User: The target is a GCN5 family acetyltransferase from Actinomycetes.
Target sequence: MERRTPPKVTVRPYRPEDWDAIARIHDIARLDELRCSVGLEAFLTLAETHEEEGLFDGDLWVAEADDGTGEGPQVAGFAAFADAELTWLYVDPARYRQGIGRILLGQVLSADDSARIECTVLAGNDHARALYESAGFTVVETKTGKLAGNERFAATGHVMEWHRP
Starting binder, a nanobody numbered sequentially along its chain: QVQLQESGGGLVQAGGSLRLSCAKSGRSPKRYNMGWFRQAPGKEREFVAAIGRRKFIINYADSVKGRFTILRDKGMNTAYLQMNSLEPEDTAVYYCAAGGRSSWGTENAKFWGQGTQVTVSS

Predicted starting complex, target first:
Amino acid sequence: MERRTPPKVTVRPYRPEDWDAIARIHDIARLDELRCSVGLEAFLTLAETHEEEGLFDGDLWVAEADDGTGEGPQVAGFAAFADAELTWLYVDPARYRQGIGRILLGQVLSADDSARIECTVLAGNDHARALYESAGFTVVETKTGKLAGNERFAATGHVMEWHRP
Amino acid sequence: QVQLQESGGGLVQAGGSLRLSCAKSGRSPKRYNMGWFRQAPGKEREFVAAIGRRKFIINYADSVKGRFTILRDKGMNTAYLQMNSLEPEDTAVYYCAAGGRSSWGTENAKFWGQGTQVTVSS
Repeated sequence: MERRTPPKVTVRPYRPEDWDAIARIHDIARLDELRCSVGLEAFLTLAETHEEEGLFDGDLWVAEADDGTGEGPQVAGFAAFADAELTWLYVDPARYRQGIGRILLGQVLSADDSARIECTVLAGNDHARALYESAGFTVVETKTGKLAGNERFAATGHVMEWHRP
Repeated sequence: QVQLQESGGGLVQAGGSLRLSCAKSGRSPKRYNMGWFRQAPGKEREFVAAIGRRKFIINYADSVKGRFTILRDKGMNTAYLQMNSLEPEDTAVYYCAAGGRSSWGTENAKFWGQGTQVTVSS
């Protein structure tokens, strides 16, 4: 049995046929995010939130991974960017630690020409914070308030900025 | 060009309530972080409340926590400030702001409304 080849990862613009895949990825990965932060009772699906939260307001990038099995590339994550803000970034939990989050982030940073880019990470989501820090984001403010879009829940968020060299 | 128009101000007795609205209009359908600031006579403009366009944490000034609620509609074109248990110290011109870049508030807001007067009588 031949050793499995590392997956090829490419990033491309979103297509409407990607909806089911990104919704599935969000709905699984959001639970990981909430478990270490606001709590699972705050969970809402991508279908319930995407319109109000502006998923399609700007650029929407999709990462595909090809395992070399003949099944072709499969959607492995997505990232959304609007008005100098990284607004969504999720990776299929089955594909963590394959560099997909960093590849998506790299696409966002290279495709935009803003001198300053912002994102917000829920406190407790140390994995995501470490990813952003590895790309050069720094925490500039930490705030506590109510979770936008689900205001019954208190939340603490780290506001992070990246500055173009 | 984005334009912001506040409405809902007026005169109210202490203990009363008002709801302010801020309608965003213009050619761009972009969604922005939105917030409210106020300026009382003889004082500097101060932050009141902000709401992000996505998972942003809603934030309030300490002086209004528990009495004021910021809301926005599904289309993200209108923000509201529900003001309950109003006190004479809340008397001010209230400004809507949009498009801050460096935090999820409106500290570096791109767009400002003209303001709406709120007067709280004792």
No experiment stands behind what follows: the structures are modelled, and whether a mutation strengthens, weakens or preserves binding is a computed judgement too. What does arginine 53 to serine, in CDR2, do?

Model: The starting design has no reliable modelled placement on the target, so what Arg53 touches is unknown. Predicted binding is reduced, and the starting design remains the incumbent. Serine is smaller and lacks arginine's positive charge, which may matter, but the variant has no dependable placement either.

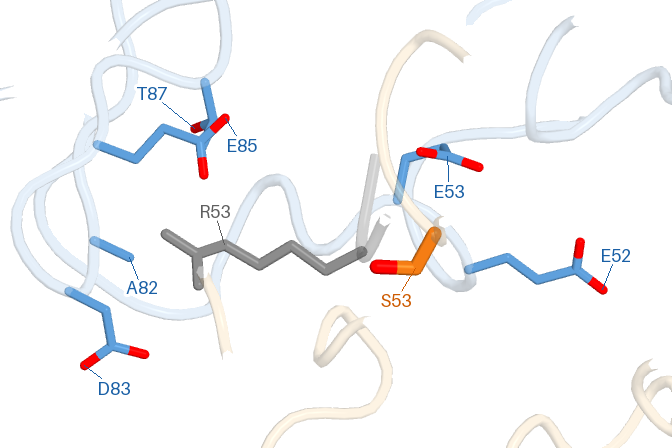
Arginine 53 to serine, with the old side chain in gray, the new one in orange and target residues including Glu53, Asp83 and Glu85 in blue. Only one of the repeated predictions is pictured each time, with dashes for its possible hydrogen bonds; the text follows the consensus of the predictions, so the two can differ.

User: Next, isoleucine 57 to tyrosine together with isoleucine 58 to tyrosine, also in CDR2?

Model: The contacts of both isoleucines are unresolved in the incumbent. The pair is predicted to impair binding, so neither mutation is kept. Tyrosine is bulkier and more polar than isoleucine, but with no trustworthy contacts the cause stays open, as does each mutation's share.

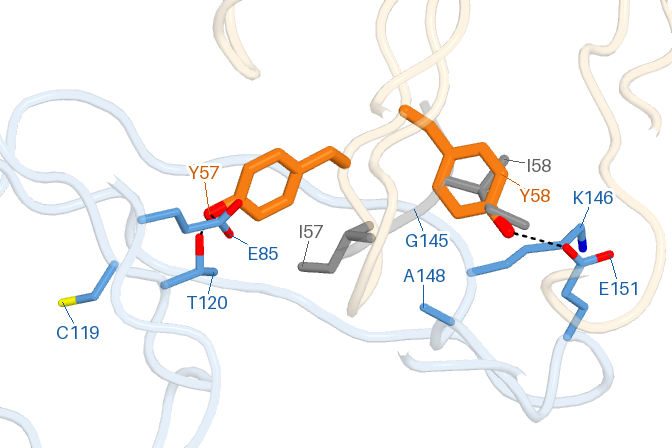
Isoleucines 57 and 58 to tyrosine, near target residues Thr120, Lys146 and Ala148.

User: And arginine 54 to isoleucine with isoleucine 57 to tyrosine?

Model: Both are CDR2 positions whose contacts can't yet be read. The modelled interface deteriorates, and the incumbent stands. Position 54 loses a positive charge here, a possible factor, though the model can't separate it from the change at 57.

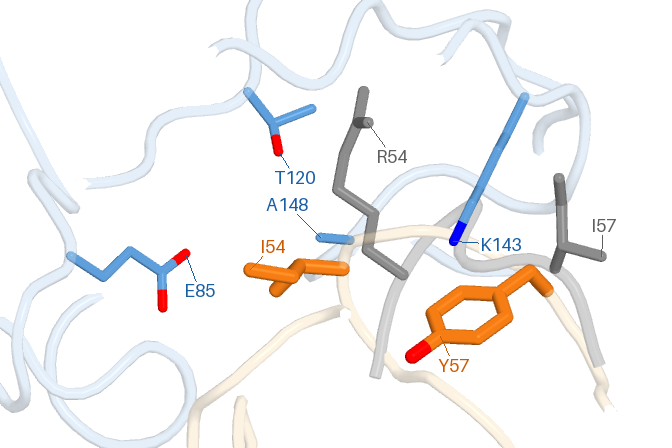
Arginine 54 to isoleucine and isoleucine 57 to tyrosine, with target residues Glu85, Thr120, Lys143 and Ala148.

User: What about three at once: phenylalanine 56 to tryptophan and isoleucine 58 to leucine in CDR2, plus tryptophan 104 to valine in CDR3?

Model: Again, the incumbent offers no dependable contacts for these residues. Predicted binding is reduced and the variant is dropped. The mutations trade one large aromatic for a larger one, reshape an aliphatic side chain and remove an aromatic. Nothing shows which matters.

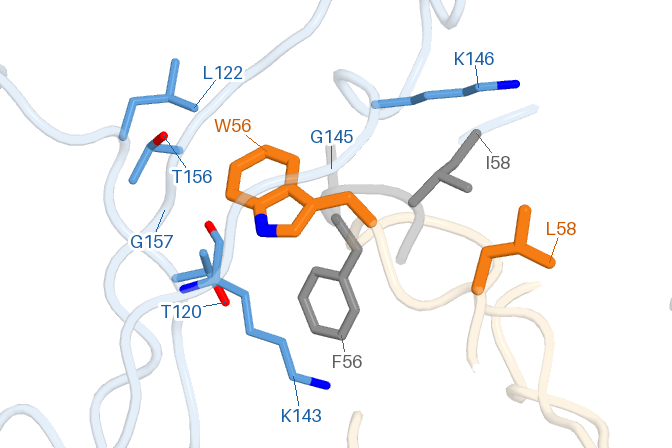
Phenylalanine 56 to tryptophan and isoleucine 58 to leucine, near target residues Thr120, Leu122 and Lys146.

User: Arginine 53 to valine, isoleucine 58 to valine and, in CDR3, serine 103 to aspartate?

Model: What the three original residues touch is still unresolved. This combination is predicted to impair binding, so the incumbent is unchanged. Arg53 once more loses its positive charge, while position 103 gains a negative one. Either could contribute, but the contacts can't settle it.

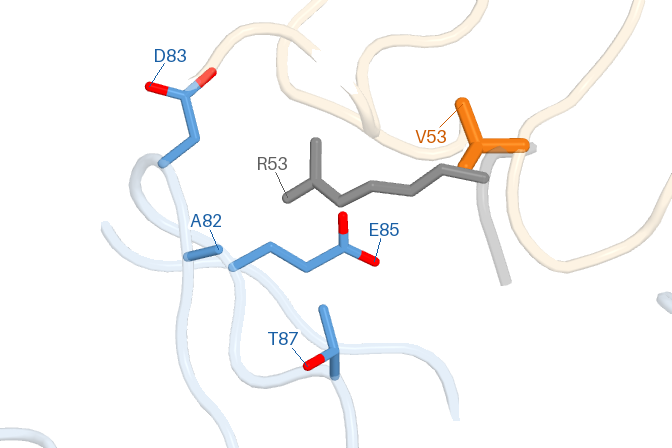
Arginine 53 to valine, with target residues Ala82, Asp83, Glu85 and Thr87.

User: Then arginine 54 to tryptophan, with arginine 101 to glutamate and lysine 110 to threonine in CDR3?

Model: No contacts can be assigned to the original side chains. The modelled interface deteriorates, and all three mutations are discarded. Together they strip away three positive charges and add a negative one, a large electrostatic shift that may be unwelcome. No single mutation can be blamed.

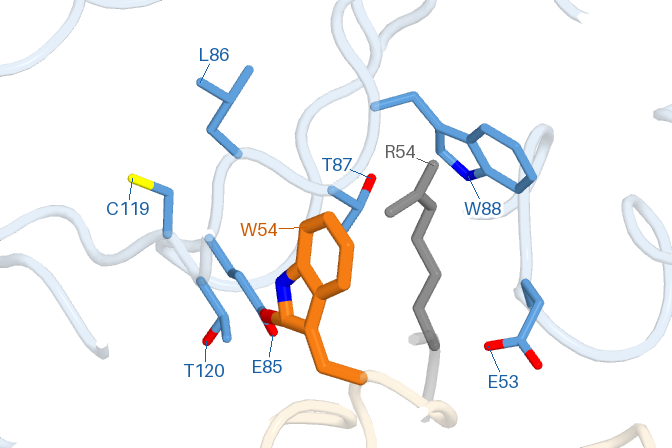
Arginine 54 to tryptophan, near target residues Glu53, Glu85 and Thr87.

User: Glycine 52 to aspartate, alone in CDR2?

Model: Glycine has no side chain to offer, and its surroundings on the target are unresolved. With aspartate there, predicted binding is reduced, so Gly52 stays. The mutation adds both bulk and negative charge, but the model doesn't show which, if either, is responsible.

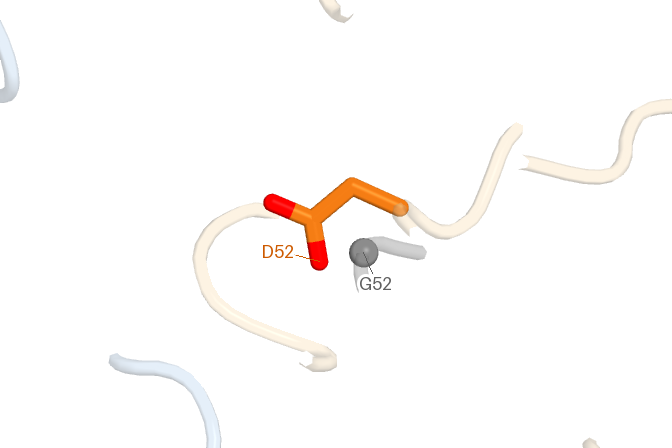
Glycine 52 to aspartate, with no target residue close enough to be drawn.

User: And glycine 100 to aspartate, alone in CDR3?

Model: Gly100 likewise has no contacts that can be read. Predicted binding is greatly improved, and this variant becomes the incumbent. It also has a usable modelled placement. Asp100 itself makes only slight contact with the target's Glu118, another acid, so its contacts don't explain the gain.

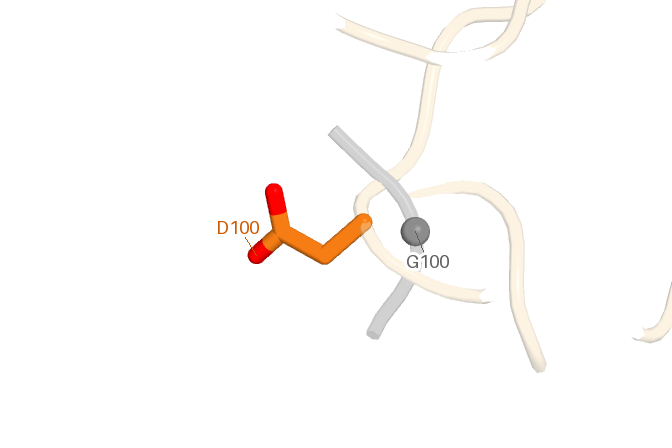
Glycine 100 to aspartate, with no target residue close enough to be drawn.

User: With Asp100 in place, try lysine 55 to arginine, phenylalanine 56 to glutamate and serine 102 to proline.

Model: Lys55 has no steady target contact. Phe56 rests against the target's Thr120 and pairs backbone to backbone with Ala148. In CDR3, Ser102 hydrogen-bonds through its backbone to target Glu118 and Lys143, bonds again to Glu118 and sits against Val159. The variant is predicted to impair binding severely, and the incumbent holds. Its placement is no longer reliable. Proline lacks a backbone N-H and glutamate swaps an aromatic for a charge, so either may hurt.

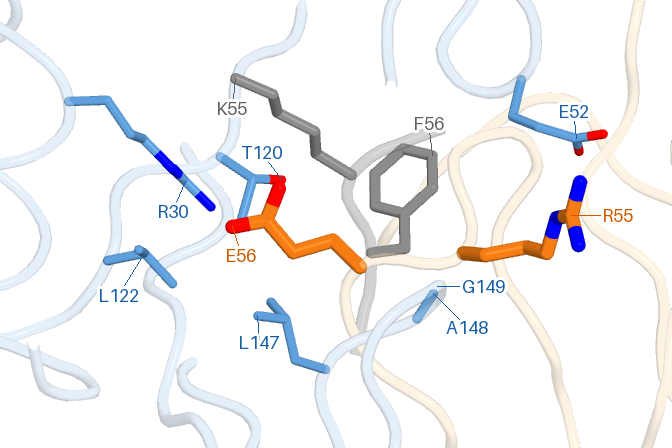
Lysine 55 to arginine and phenylalanine 56 to glutamate, near target residues Glu52, Thr120 and Ala148.

User: Arginine 31 to lysine in CDR1, arginine 54 to proline and serine 102 to aspartate?

Model: Arg31 hydrogen-bonds to the backbone of target Glu51 and Glu52 and forms a salt bridge with Asp57. Arg54 lies against Glu53 and Thr87, with salt bridges to Asp57, Asp83 and Glu85. Ser102 keeps the Glu118, Lys143 and Val159 contacts just described. The modelled interface deteriorates sharply, so nothing carries forward. No trustworthy contacts remain. Proline cannot replace Arg54's charge, and Asp102 would bring a negative charge towards Glu118; both are plausible causes, not separable ones.

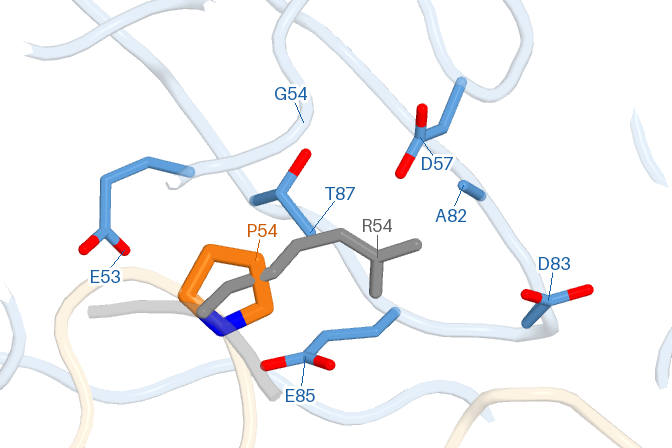
Arginine 54 to proline, with target residues Glu53, Asp57, Asp83 and Glu85.

User: Lysine 30 to threonine in CDR1, with serine 102 to glycine and serine 103 to proline?

Model: Lys30 lies against the target's Asp83. Ser102 has the same contacts as before, and Ser103 hydrogen-bonds to Glu141. Predicted binding is greatly reduced; the incumbent survives. The new contacts can't be read with confidence. The mutations remove a positive charge and two serine hydroxyls, which probably costs polar contacts, but their effects are mixed together.

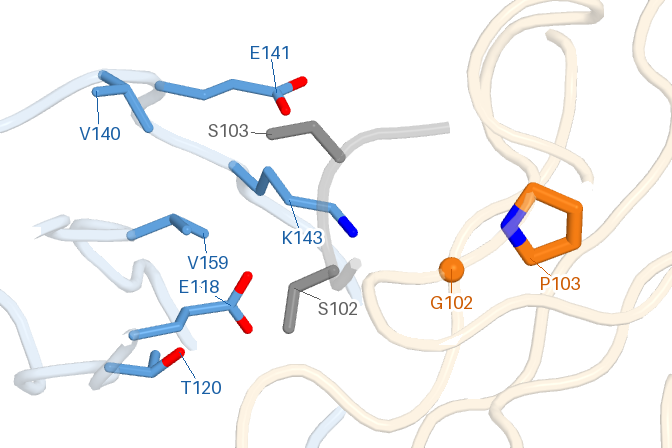
Serine 102 to glycine and serine 103 to proline, near target residues Glu118, Glu141, Lys143 and Val159.

User: Arginine 31 to glutamine, with isoleucine 51 to valine in CDR2?

Model: Arg31 still holds the backbone of target Glu51 and Glu52 and the side chain of Asp57, while Ile51 has no steady contact. The pair is predicted to impair binding and is set aside. Gln31 only grazes Asp57 and Asp83, and Val51 remains without a steady contact. Elsewhere, Arg54 no longer rests on Glu53, and Asn59 loses its hydrogen bond to the backbone of Thr144. A neutral glutamine can't form arginine's salt bridge, a likely part of the loss.

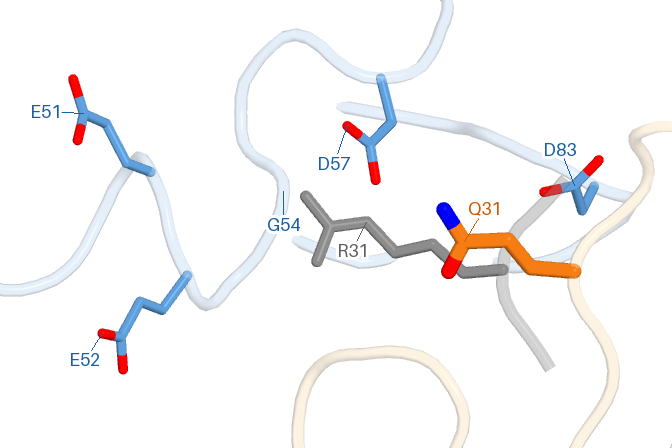
Arginine 31 to glutamine, with target residues Glu51, Glu52, Asp57 and Asp83.

User: Arginine 53 to aspartate and phenylalanine 56 to methionine?

Model: Arg53 makes a salt bridge with the target's Glu85; Phe56 touches Thr120 and pairs with the backbone of Ala148. The modelled interface deteriorates badly, leaving the incumbent in place. No dependable contacts replace the old ones. Aspartate would repel Glu85 where arginine attracts it, which probably contributes, though methionine's effect is not isolated.

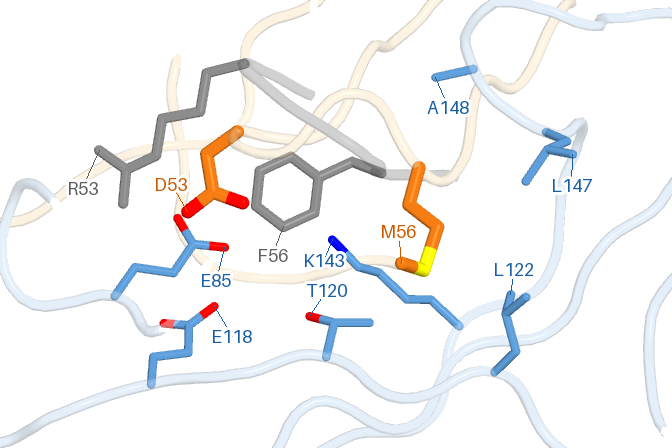
Arginine 53 to aspartate and phenylalanine 56 to methionine, near target residues Glu85, Thr120 and Ala148.

User: Phenylalanine 56 to isoleucine by itself?

Model: Phe56 has the Thr120 and Ala148 contacts already described. Predicted binding is essentially unchanged, and the incumbent keeps its phenylalanine. Ile56 preserves both contacts, which suggests that a greasy side chain can serve here without being aromatic.

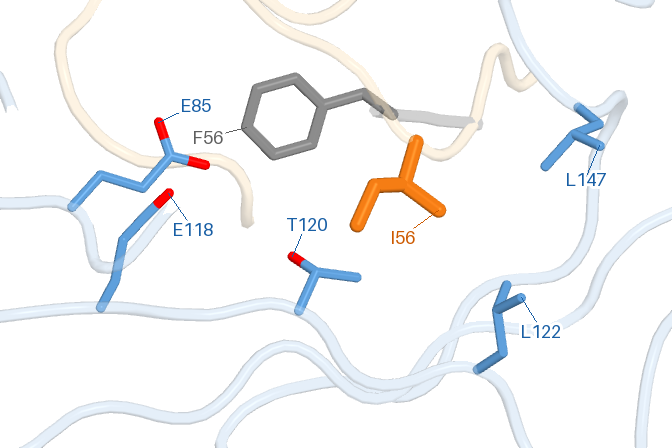
Phenylalanine 56 to isoleucine, with target residues Glu85, Thr120, Leu122 and Leu147.

User: Arginine 54 to tyrosine, isoleucine 57 to phenylalanine and isoleucine 58 to valine?

Model: Arg54 has its salt bridges to target Asp57, Asp83 and Glu85. Ile57 nestles against Gly145, Ala155 and Thr156. Ile58 pairs backbone to backbone with Lys146 and touches Ala148 and Glu151. The trio is predicted to improve binding and becomes the incumbent. Tyr54 gives up the salt bridges but hydrogen-bonds to Asp83 and contacts Gly54, Asp57, Ala82 and Thr87. Phe57 adds Lys143 and Thr144 to its neighbours; Val58 keeps its predecessor's contacts. Larger aromatic surfaces at 54 and 57 may help, but credit belongs to the trio.

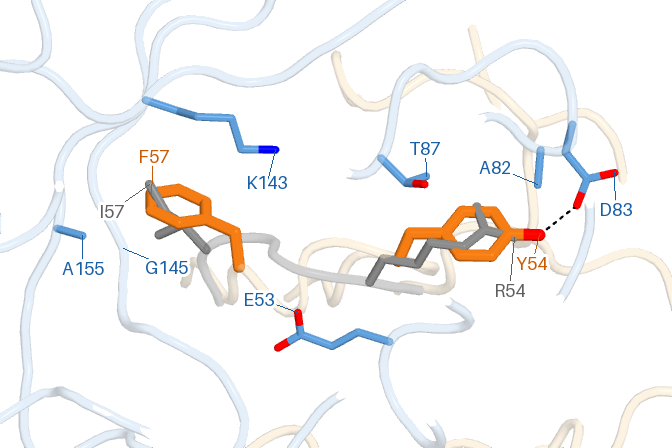
Arginine 54 to tyrosine and isoleucine 57 to phenylalanine, near target residues Asp83, Thr87, Lys143 and Ala155.

User: Building on that, lysine 55 to histidine and, in CDR3, glycine 99 to phenylalanine?

Model: Lys55 now hydrogen-bonds to the backbone of the target's Thr87, while Gly99 has no steady contact. Predicted binding is improved, and both mutations are carried forward. His55 hydrogen-bonds to Glu85 instead. Phe99 makes no steady contact of its own, but Trp104 now leans on Lys143. Histidine's polar ring suits an acid, yet the contribution of each mutation is unresolved.

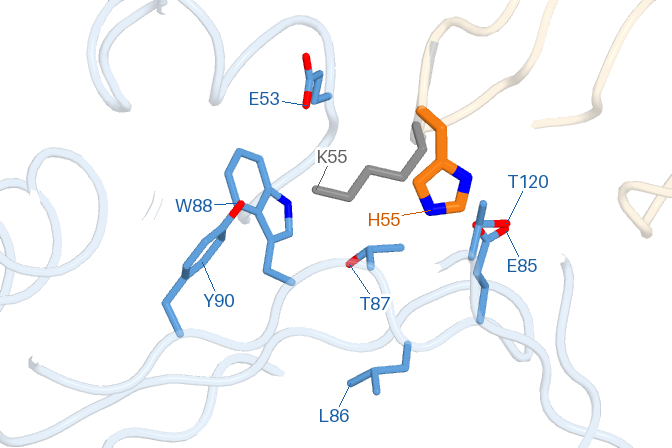
Lysine 55 to histidine, with target residues Glu53, Glu85 and Thr87.

User: Arginine 53 to glutamate, with valine 58 back to isoleucine?

Model: Arg53 hydrogen-bonds to the backbone of target Asp83 and forms a salt bridge with Glu85. Val58 pairs with the backbone of Lys146 and touches Ala148. The modelled interface deteriorates sharply, so the incumbent remains. Glu53 has no steady contact, whereas Ile58 keeps the backbone pairing and also reaches Glu151. Like charges at Glu53 and Glu85 probably explain part of the loss, though the mutations were not separated.

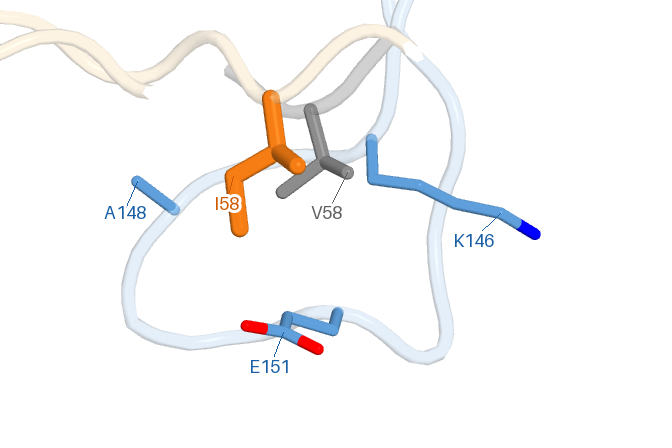
Valine 58 to isoleucine, near target residues Lys146, Ala148 and Glu151.

User: Which design does this leave as the best?

Model: The incumbent carrying Tyr54, His55, Phe57, Val58, Phe99 and Asp100, whose predicted binding is far better than the starting design's.
Best design: QVQLQESGGGLVQAGGSLRLSCAKSGRSPKRYNMGWFRQAPGKEREFVAAIGRYHFFVNYADSVKGRFTILRDKGMNTAYLQMNSLEPEDTAVYYCAAFDRSSWGTENAKFWGQGTQVTVSS

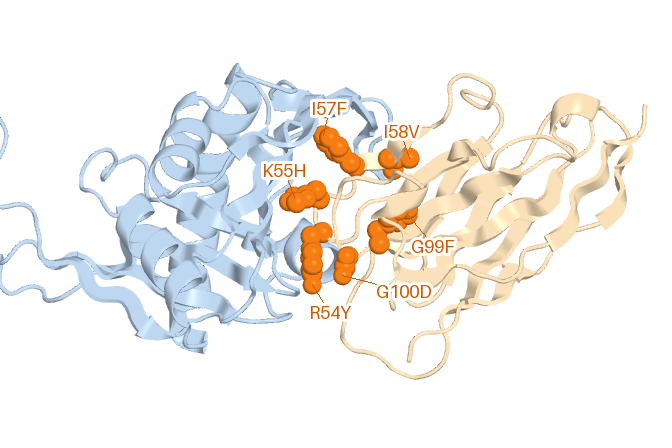
The whole modelled complex, with the target in pale blue, the binder in pale orange and the side chains that differ from the start as orange spheres.

User: So what does this target want from a binder?

Model: The predictions favor positive charge facing the target's acidic patch. Arg31 meets Asp57, Arg53 meets Glu85, and Lys30 lies by Asp83. At 53, serine alone is unfavorable, and every variant with valine, aspartate or glutamate there also loses. Avoid acids at 53 especially.

Position 54 needs reach and polarity: arginine works through charge, and tyrosine works in the company of Phe57 and Val58. Histidine at 55 can engage Glu85, though it arrives with Phe99.

Further along CDR2, the predictions favor greasy side chains. Position 56 accepts phenylalanine or isoleucine, while the glutamate, methionine and tryptophan variants lose in combination. Phenylalanine at 57 is promising, whereas tyrosine there appears only in losing combinations. Valine or isoleucine at 58 preserves the backbone pairing with Lys146.

In CDR3, small, polar Ser102 and Ser103 fit beside Glu118 and Glu141; their replacements all lose, but always alongside other mutations. Arg101 pairs with Glu161, and Trp104 covers Lys143. Keep Gly52, since aspartate there is unfavorable on its own. Asp100 is the clearest single gain, yet its contacts don't explain it, so it is no license to add acids elsewhere.